Editing a nanobody against holo-[acyl-carrier-protein] synthase

The target was bacterial holo-[acyl-carrier-protein] synthase, with the sequence: MIAGIGTDIVEVDRVASKLQKGDDFLKHVFSEEEIAYCSRQKNPAIHYAARWAVKEAYLKAAGVDFIGNHKLSCIGIKNELNGKPFIVLSGREADLFEQRQYKCIHVSISHTTQYAVAYVVIESER

The starting nanobody, numbered sequentially like the target, was: QVQLQESGGGLVQPGGSLRLSCAASGDISSIYFMGWYRQSPGKQRELVATIFRDGETEHVYSVKGRFTISRENAKNAWYLQMNSLKPEDTGVYYCHAFLSGFDESWGQGTQVTVSS

This is the structural model for those sequences.
């Protein structure tokens, strides 16, 4: 059964402008693994924007009341060897997912040079 | 959107204390975390401290032992207690909120002057 669906779209330039101001808050948003991955890319801002869109889409799919109660760096994304993205929850976010009796998470990501978009579907048993 | 209003700045002698306050209004549920920045004369704005809704804090600036950020969820407010003030702490202090949409909100700033 679909427990929730969320989508988010973000301007790459908005993300890029904040990245240029330094990374003093980036560790509150992105895990060290995500920062290492995105910073290696030819256009890091697109990759940061995609991960941001996933995090916001996930929270929308989960229907949270206060987004400040959630740890953004614990809502991550990884790629299979074939490049397919999947969401990996850690720490408190993994505990909350299990507590809500969610079964699995589906994600799709697309982007241009100007925008990143993510769609998230959460399934539950009932 | 979120609007921020600072207060509590002023003139103080070296070694003195001030408590800055920031009140937030609007869509409070869209705030991921909050903080304080400062801008000294002739310099760029720099982060001082960050606080999360659960009360966890991080100080990215080396004001260790002198400054303490705190929050009061019931009033949608956060504070910067500044002790043992030095002339180099002089500047405009801005409260800050990081928001959904990879966005942010800034207060108008409050002047802190530490006379030598």
């Amino acid at each position: 059964m679909i427990a929730g669906i969320g989508t988010d779209i973000v301007e790459v330039d908005r993300v890029a402008s904040k990245l240029q101001k330094g990374d003093d808050f980036l560790k509150h948003v992105f895990s060290e693994e995500e920062i290492a991955y995105c910073s290696r890319q030819k256009n890091p801002a697109i990759h940061y924007a995609a991960r941001w869109a996933v995090k916001e889409a996930y929270l929308k799919a989960a229907g949270v009341d206060f987004i400040g109660n959630h740890k953004l760096s614990c809502i991550g994304i990884k790629n299979e060897l074939n490049g397919k993205p999947f969401i990996v929850l850690s720490g408190r976010e993994a505990d909350l997912f299990e507590q809500r009796q969610y079964k699995c998470i589906h994600v799709s990501i697309s982007h241009t040079t100007q925008y990143a978009v993510a769609y998230v579907v959460i399934e539950s048993e009932r | 959107q979120v609007q921020l209003q600072e207060s509590g700045g002023g003139l103080v002698q070296p070694g003195g204390s001030l408590r800055l306050s920031c009140a937030a209004s609007g869509d409070i549920s869209s705030i991921y975390f909050m903080g304080w920045y400062r801008q000294s004369p002739g310099k760029q704005r720099e982060l001082v401290a960050t606080i999360f809704r659960d009360g966890e804090t991080e100080h990215v600036y080396s004001v260790k032992g002198r400054f303490t950020i705190s929050r009061e969820n019931a009033k949608n407010a956060w504070y910067l207690q500044m002790n043992s003030l030095k002339p180099e702490d002089t500047g405009v202090y801005y409260c800050h909120a990081f928001l959904s949409g990879f966005d942010e909100s800034w207060g108008q700033g409050t002047q802190v002057t530490v006379s030598s």

All structures and effects on binding described here were a model's plausible estimates, not measurements.

The first round made the edit G101F in the binder's CDR3, where the glycine backbone hydrogen-bonded to target E56. This was predicted to weaken binding greatly, so the starting design remained the baseline. The phenylalanine lay against target V15, K18, F25, F30 and W52, but the pose shifted, and binder Y32 lost its hold on target W52, E56 and L59. The ring probably competed for the pocket already filled by binder F102.

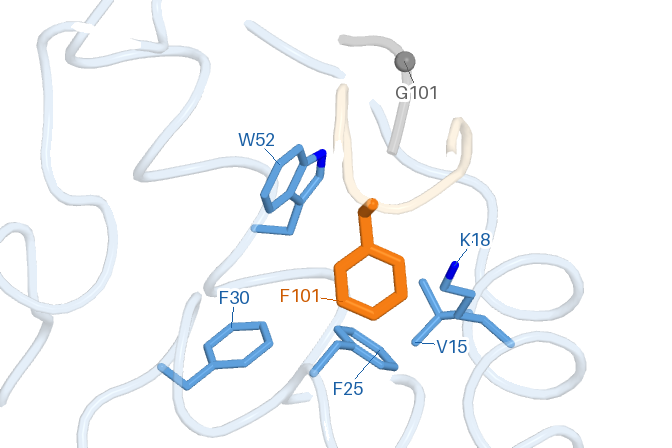
G101F beside target V15, K18, F25, F30 and W52, with the old binder laid onto the new pose; in the close-ups, old side chains are gray, new ones orange and target residues blue. Only one of the repeated predictions is pictured each time, with dashes for its possible hydrogen bonds; only those that persist from model to model count as bonds in the text.

Round two paired F98L with E104D in CDR3. F98 rested on target F25, V29 and W52, while E104 formed salt bridges with target K18 and K21. A large weakening of binding was predicted, and both edits were dropped. The leucine no longer reached V29, and the shorter aspartate lost the salt bridges and sat near the like charge of target D23. Either change could have been responsible.

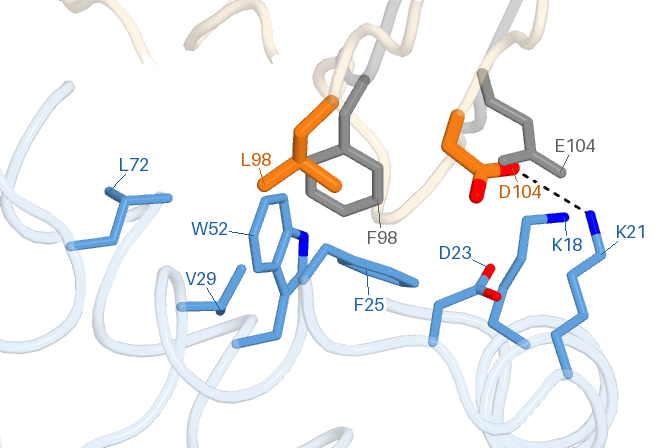
F98L and E104D among target K18, K21, D23, F25, V29 and W52.

Round three tried E104V, replacing the glutamate that paired with target K18 and K21. Predicted binding was essentially unchanged, and the baseline stood. Valine kept contact with K18 but could form no salt bridge, suggesting that those charge pairs had contributed little overall, as is common where water competes for them.

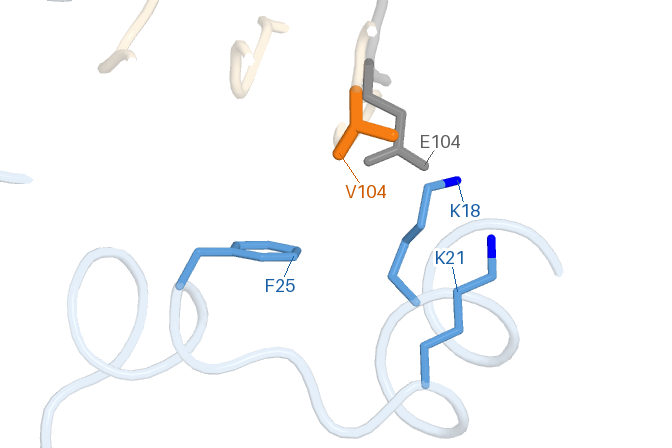
E104V with target K18, K21 and F25.

Round four combined I31L in CDR1 with F98W. The backbone of I31 hydrogen-bonded to that of target G68, and F98 sat on target F25, V29 and W52. The pair was predicted to weaken binding severely and was discarded. No reliable pose emerged, so the contacts offered no explanation and neither edit could be singled out.

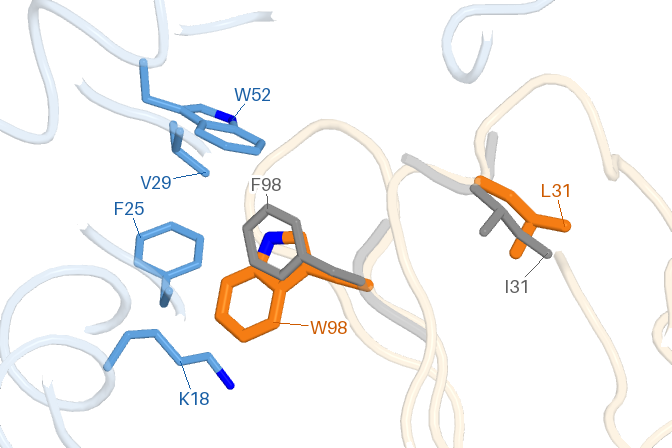
I31L and F98W, with target K18, F25, V29 and W52 drawn.

In round five, G101K replaced the glycine whose backbone bonded to target E56. Binding was predicted to weaken sharply, and the glycine stayed. The backbone bond survived, but lysine formed no salt bridge with E56, and binder Y32, L47 and R53 lost contact with target I67, D24 and G68, respectively. Together with G101F, this suggested that the position had little room for a large side chain, or needed a backbone shape that favors glycine.

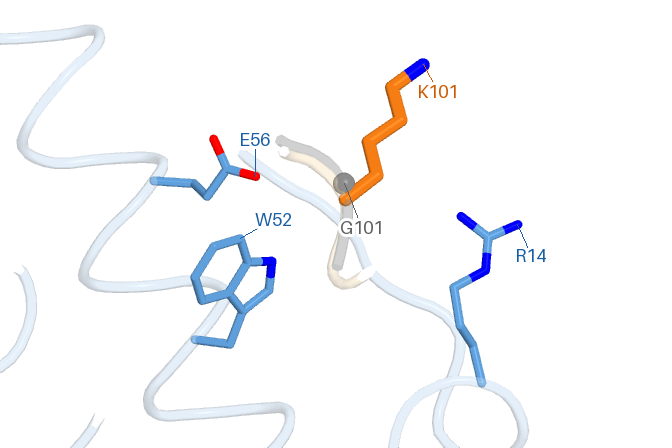
G101K near target R14, W52 and E56.

Round six made the edit E104M, again removing the salt bridges to target K18 and K21. It was predicted to strengthen binding and became part of the baseline. Methionine lay along K18 and also reached target F25, which neither glutamate nor valine had done. A long nonpolar side chain apparently suited the surface formed by the lysine's hydrocarbon stem and the aromatic ring.

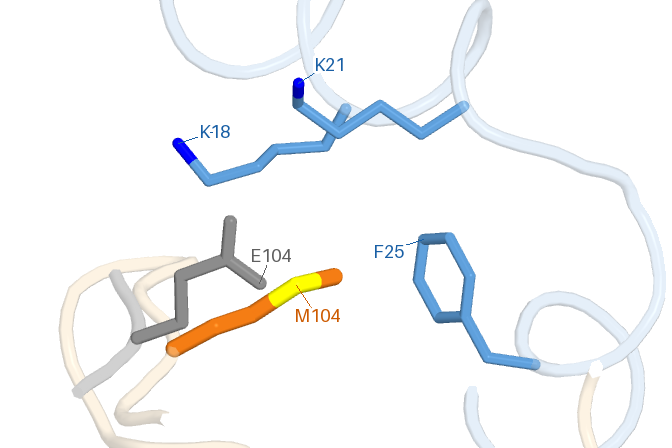
E104M with target K18, K21 and F25.

Round seven tested S30F in CDR1, where the serine only grazed target I67. The prediction showed no appreciable change in binding, and the edit was not kept. Phenylalanine also just brushed I67, so its extra surface probably went unused at this peripheral position.

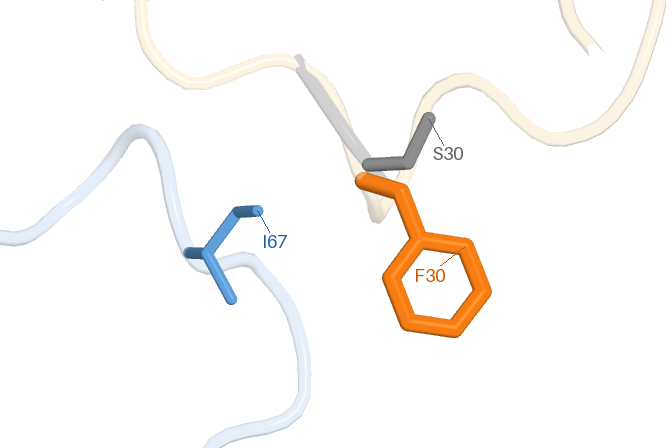
S30F beside target I67.

In round eight, F52Y added a hydroxyl to the CDR2 ring that rested on target H28. Predicted binding held about level, leaving the baseline as it was. Tyrosine hydrogen-bonded to H28 and touched target K71, but binder S29, I31 and R53 lost interactions with target F66, G68 and N69, respectively. The gains and losses may have cancelled.

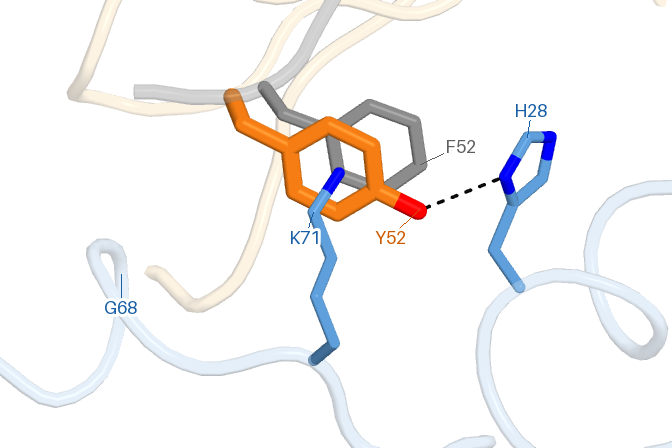
F52Y with target H28, G68 and K71.

Round nine made the edit F102I in CDR3, where the phenylalanine nestled among target V15, K18, F25, F30 and W52. This was predicted to weaken binding drastically and was set aside. The model could not place the binder with confidence, leaving no new contacts to interpret. A smaller, branched side chain presumably could not stand in for a flat ring in so aromatic a pocket.

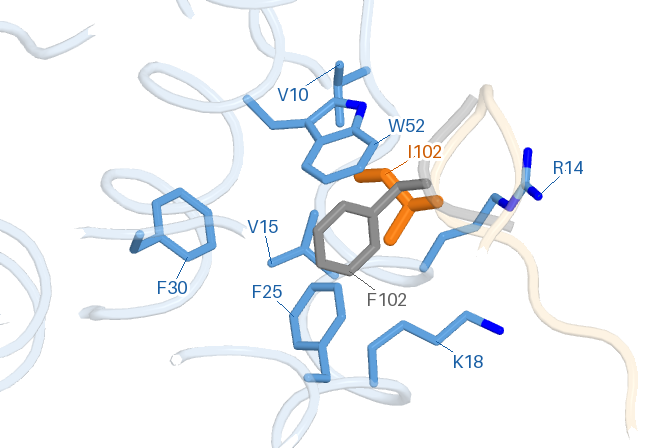
F102I with target V10, R14, V15, K18, F25, F30 and W52.

Round ten joined S29R in CDR1 with F52W in CDR2. The serine touched target F66, and the phenylalanine touched target H28. Together the edits were predicted to strengthen binding, and both entered the baseline. Arginine kept the F66 contact and hydrogen-bonded to the backbone of target D65, while tryptophan spanned H28 and target K71. Binder R53 also gained a backbone bond to target G68. Longer reach and a broader ring were both plausible benefits, but neither edit was tested alone.

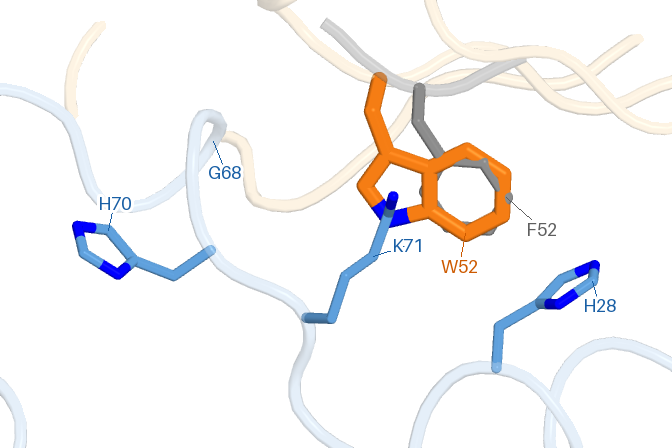
F52W with target H28, G68, H70 and K71.

Round eleven introduced S100P in CDR3, at a serine that lay only lightly against target W52, E56 and I67. The model predicted that binding would weaken greatly, so the serine was retained. Proline still skimmed W52 and E56, but binder R29 lost target D65 and F66, and framework residue L47 lost target D24. Proline restricts the backbone and removes its amide hydrogen, which may have altered the loop and the seating of the whole binder.

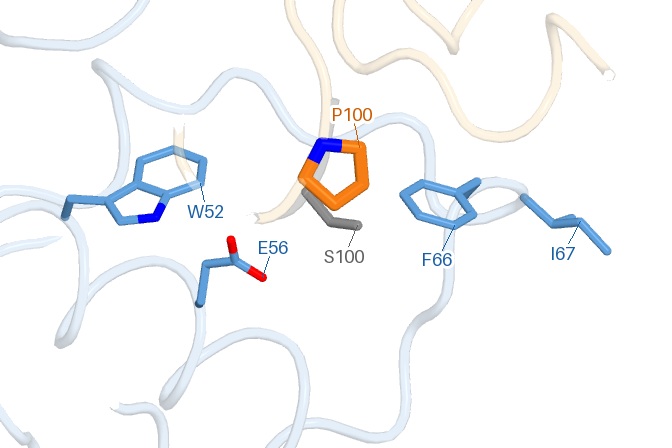
S100P among target W52, E56, F66 and I67.

Round twelve tried M104Y, replacing the methionine that lay on target K18 and F25. Binding was predicted to stay much the same, and methionine remained in the baseline. Tyrosine covered the same residues, while binder H96 came into contact with F25. Reaching this patch with a largely nonpolar side chain seemed to matter more than its exact shape.

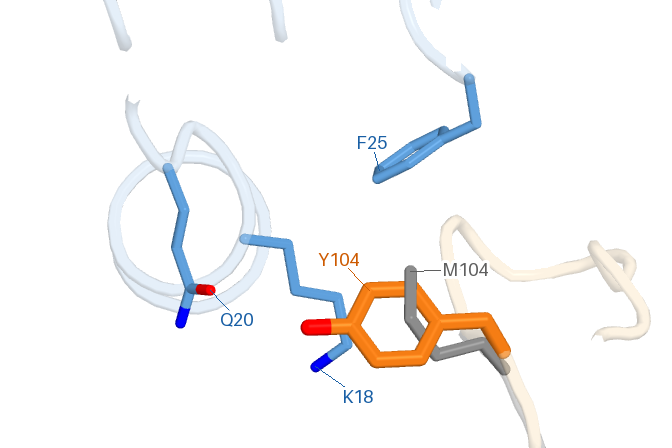
M104Y with target K18, Q20 and F25.

Round thirteen combined T50Y in CDR2 with F102I. T50 touched and hydrogen-bonded to target H28, and F102 filled the pocket of target V15, K18, F25, F30 and W52. Predicted binding weakened markedly, and neither edit was carried forward. Tyrosine stayed against H28 without the hydrogen bond. Isoleucine gained a backbone bond to target R14 but missed F25 and F30, consistent with an underfilled pocket. Since F102I had already been damaging alone, the effect of T50Y remained unclear.

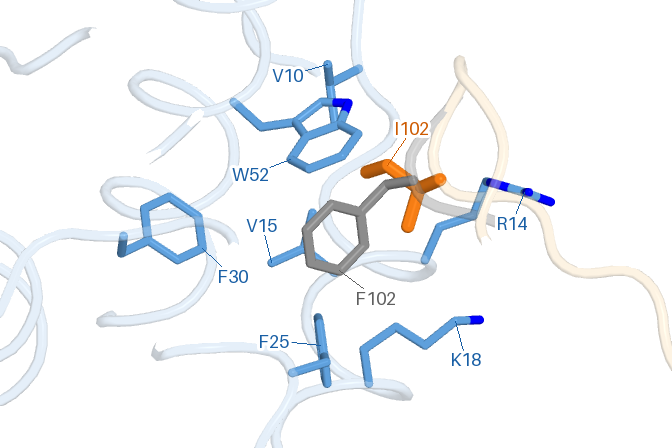
F102I with target V10, R14, V15, K18, F25, F30 and W52.

Round fourteen paired R29W with F102H. The arginine touched target F66 and bonded to the backbone of target D65, while the phenylalanine occupied its pocket beside target F25, F30 and W52. These edits were predicted to weaken binding substantially, and the baseline was unchanged. No trustworthy pose was found. Histidine, smaller and more polar than phenylalanine, may have suited the pocket poorly, but its effect could not be separated from that of losing the arginine.

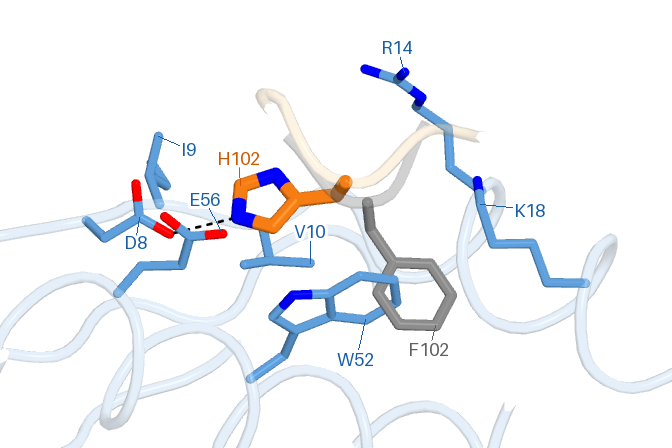
F102H with target D8, I9, V10, R14, K18, W52 and E56.

Round fifteen made the edit E58W in CDR2, where the glutamate by then made only marginal contact with target H28. The edit was predicted to strengthen binding and was adopted into the baseline. Tryptophan lay against both H28 and target D24, probably helping by covering more surface and removing a negative charge near the aspartate. Elsewhere, binder R29 traded its bond to the backbone of target D65 for a salt bridge with that residue, and binder F102 and M104 reached target R14 and K21, respectively. Binder R53 gave up some contact with target G68 and N69.

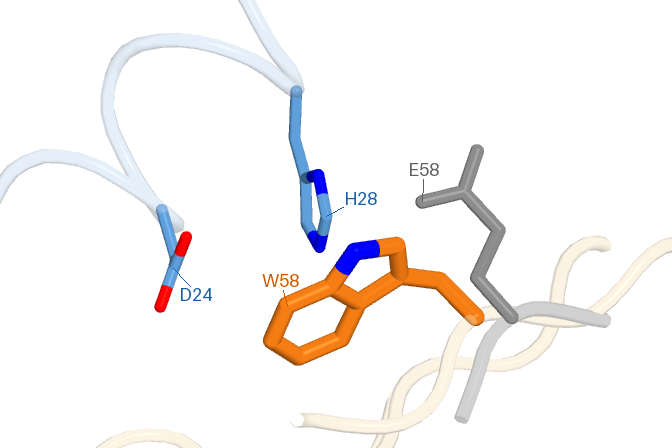
E58W against target D24 and H28.

The best design carried S29R, F52W, E58W and E104M. It had a confidently modelled interface and was predicted to bind far more strongly than the starting nanobody. Its sequence was: QVQLQESGGGLVQPGGSLRLSCAASGDIRSIYFMGWYRQSPGKQRELVATIWRDGETWHVYSVKGRFTISRENAKNAWYLQMNSLKPEDTGVYYCHAFLSGFDMSWGQGTQVTVSS

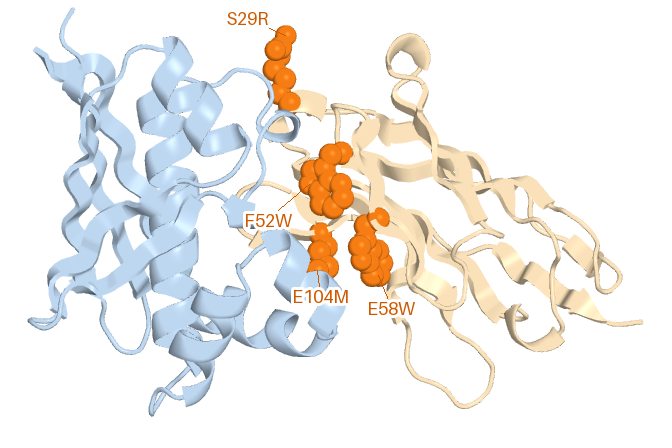
The whole final complex, with the target pale blue, the binder pale orange and the side chains that differ from the start shown as orange spheres.

Overall, the predictions favored an aromatic core. Binder F102 filled the pocket of target V15, K18, F25, F30 and W52, with binder F98 alongside it on target F25, V29, W52 and L72. Binder Y32 and F33, never edited, extended this core, with Y32 also hydrogen-bonding to target E56. Every design that replaced F98 or F102 was predicted to bind much more weakly, although only F102I was tested alone.

Around that core, the predictions favored a long, largely nonpolar side chain at binder position 104, methionine or tyrosine, reaching target K18 and F25. They also favored tryptophan at binder position 58 over target D24 and H28 and, as a pair, tryptophan at 52 against target H28 and K71 with arginine at 29 beside target D65 and F66. Extra bulk at binder position 30 brought no predicted gain. The changes to avoid were a smaller side chain at 102, proline at 100 and a large side chain in place of G101, even one that found new contacts of its own.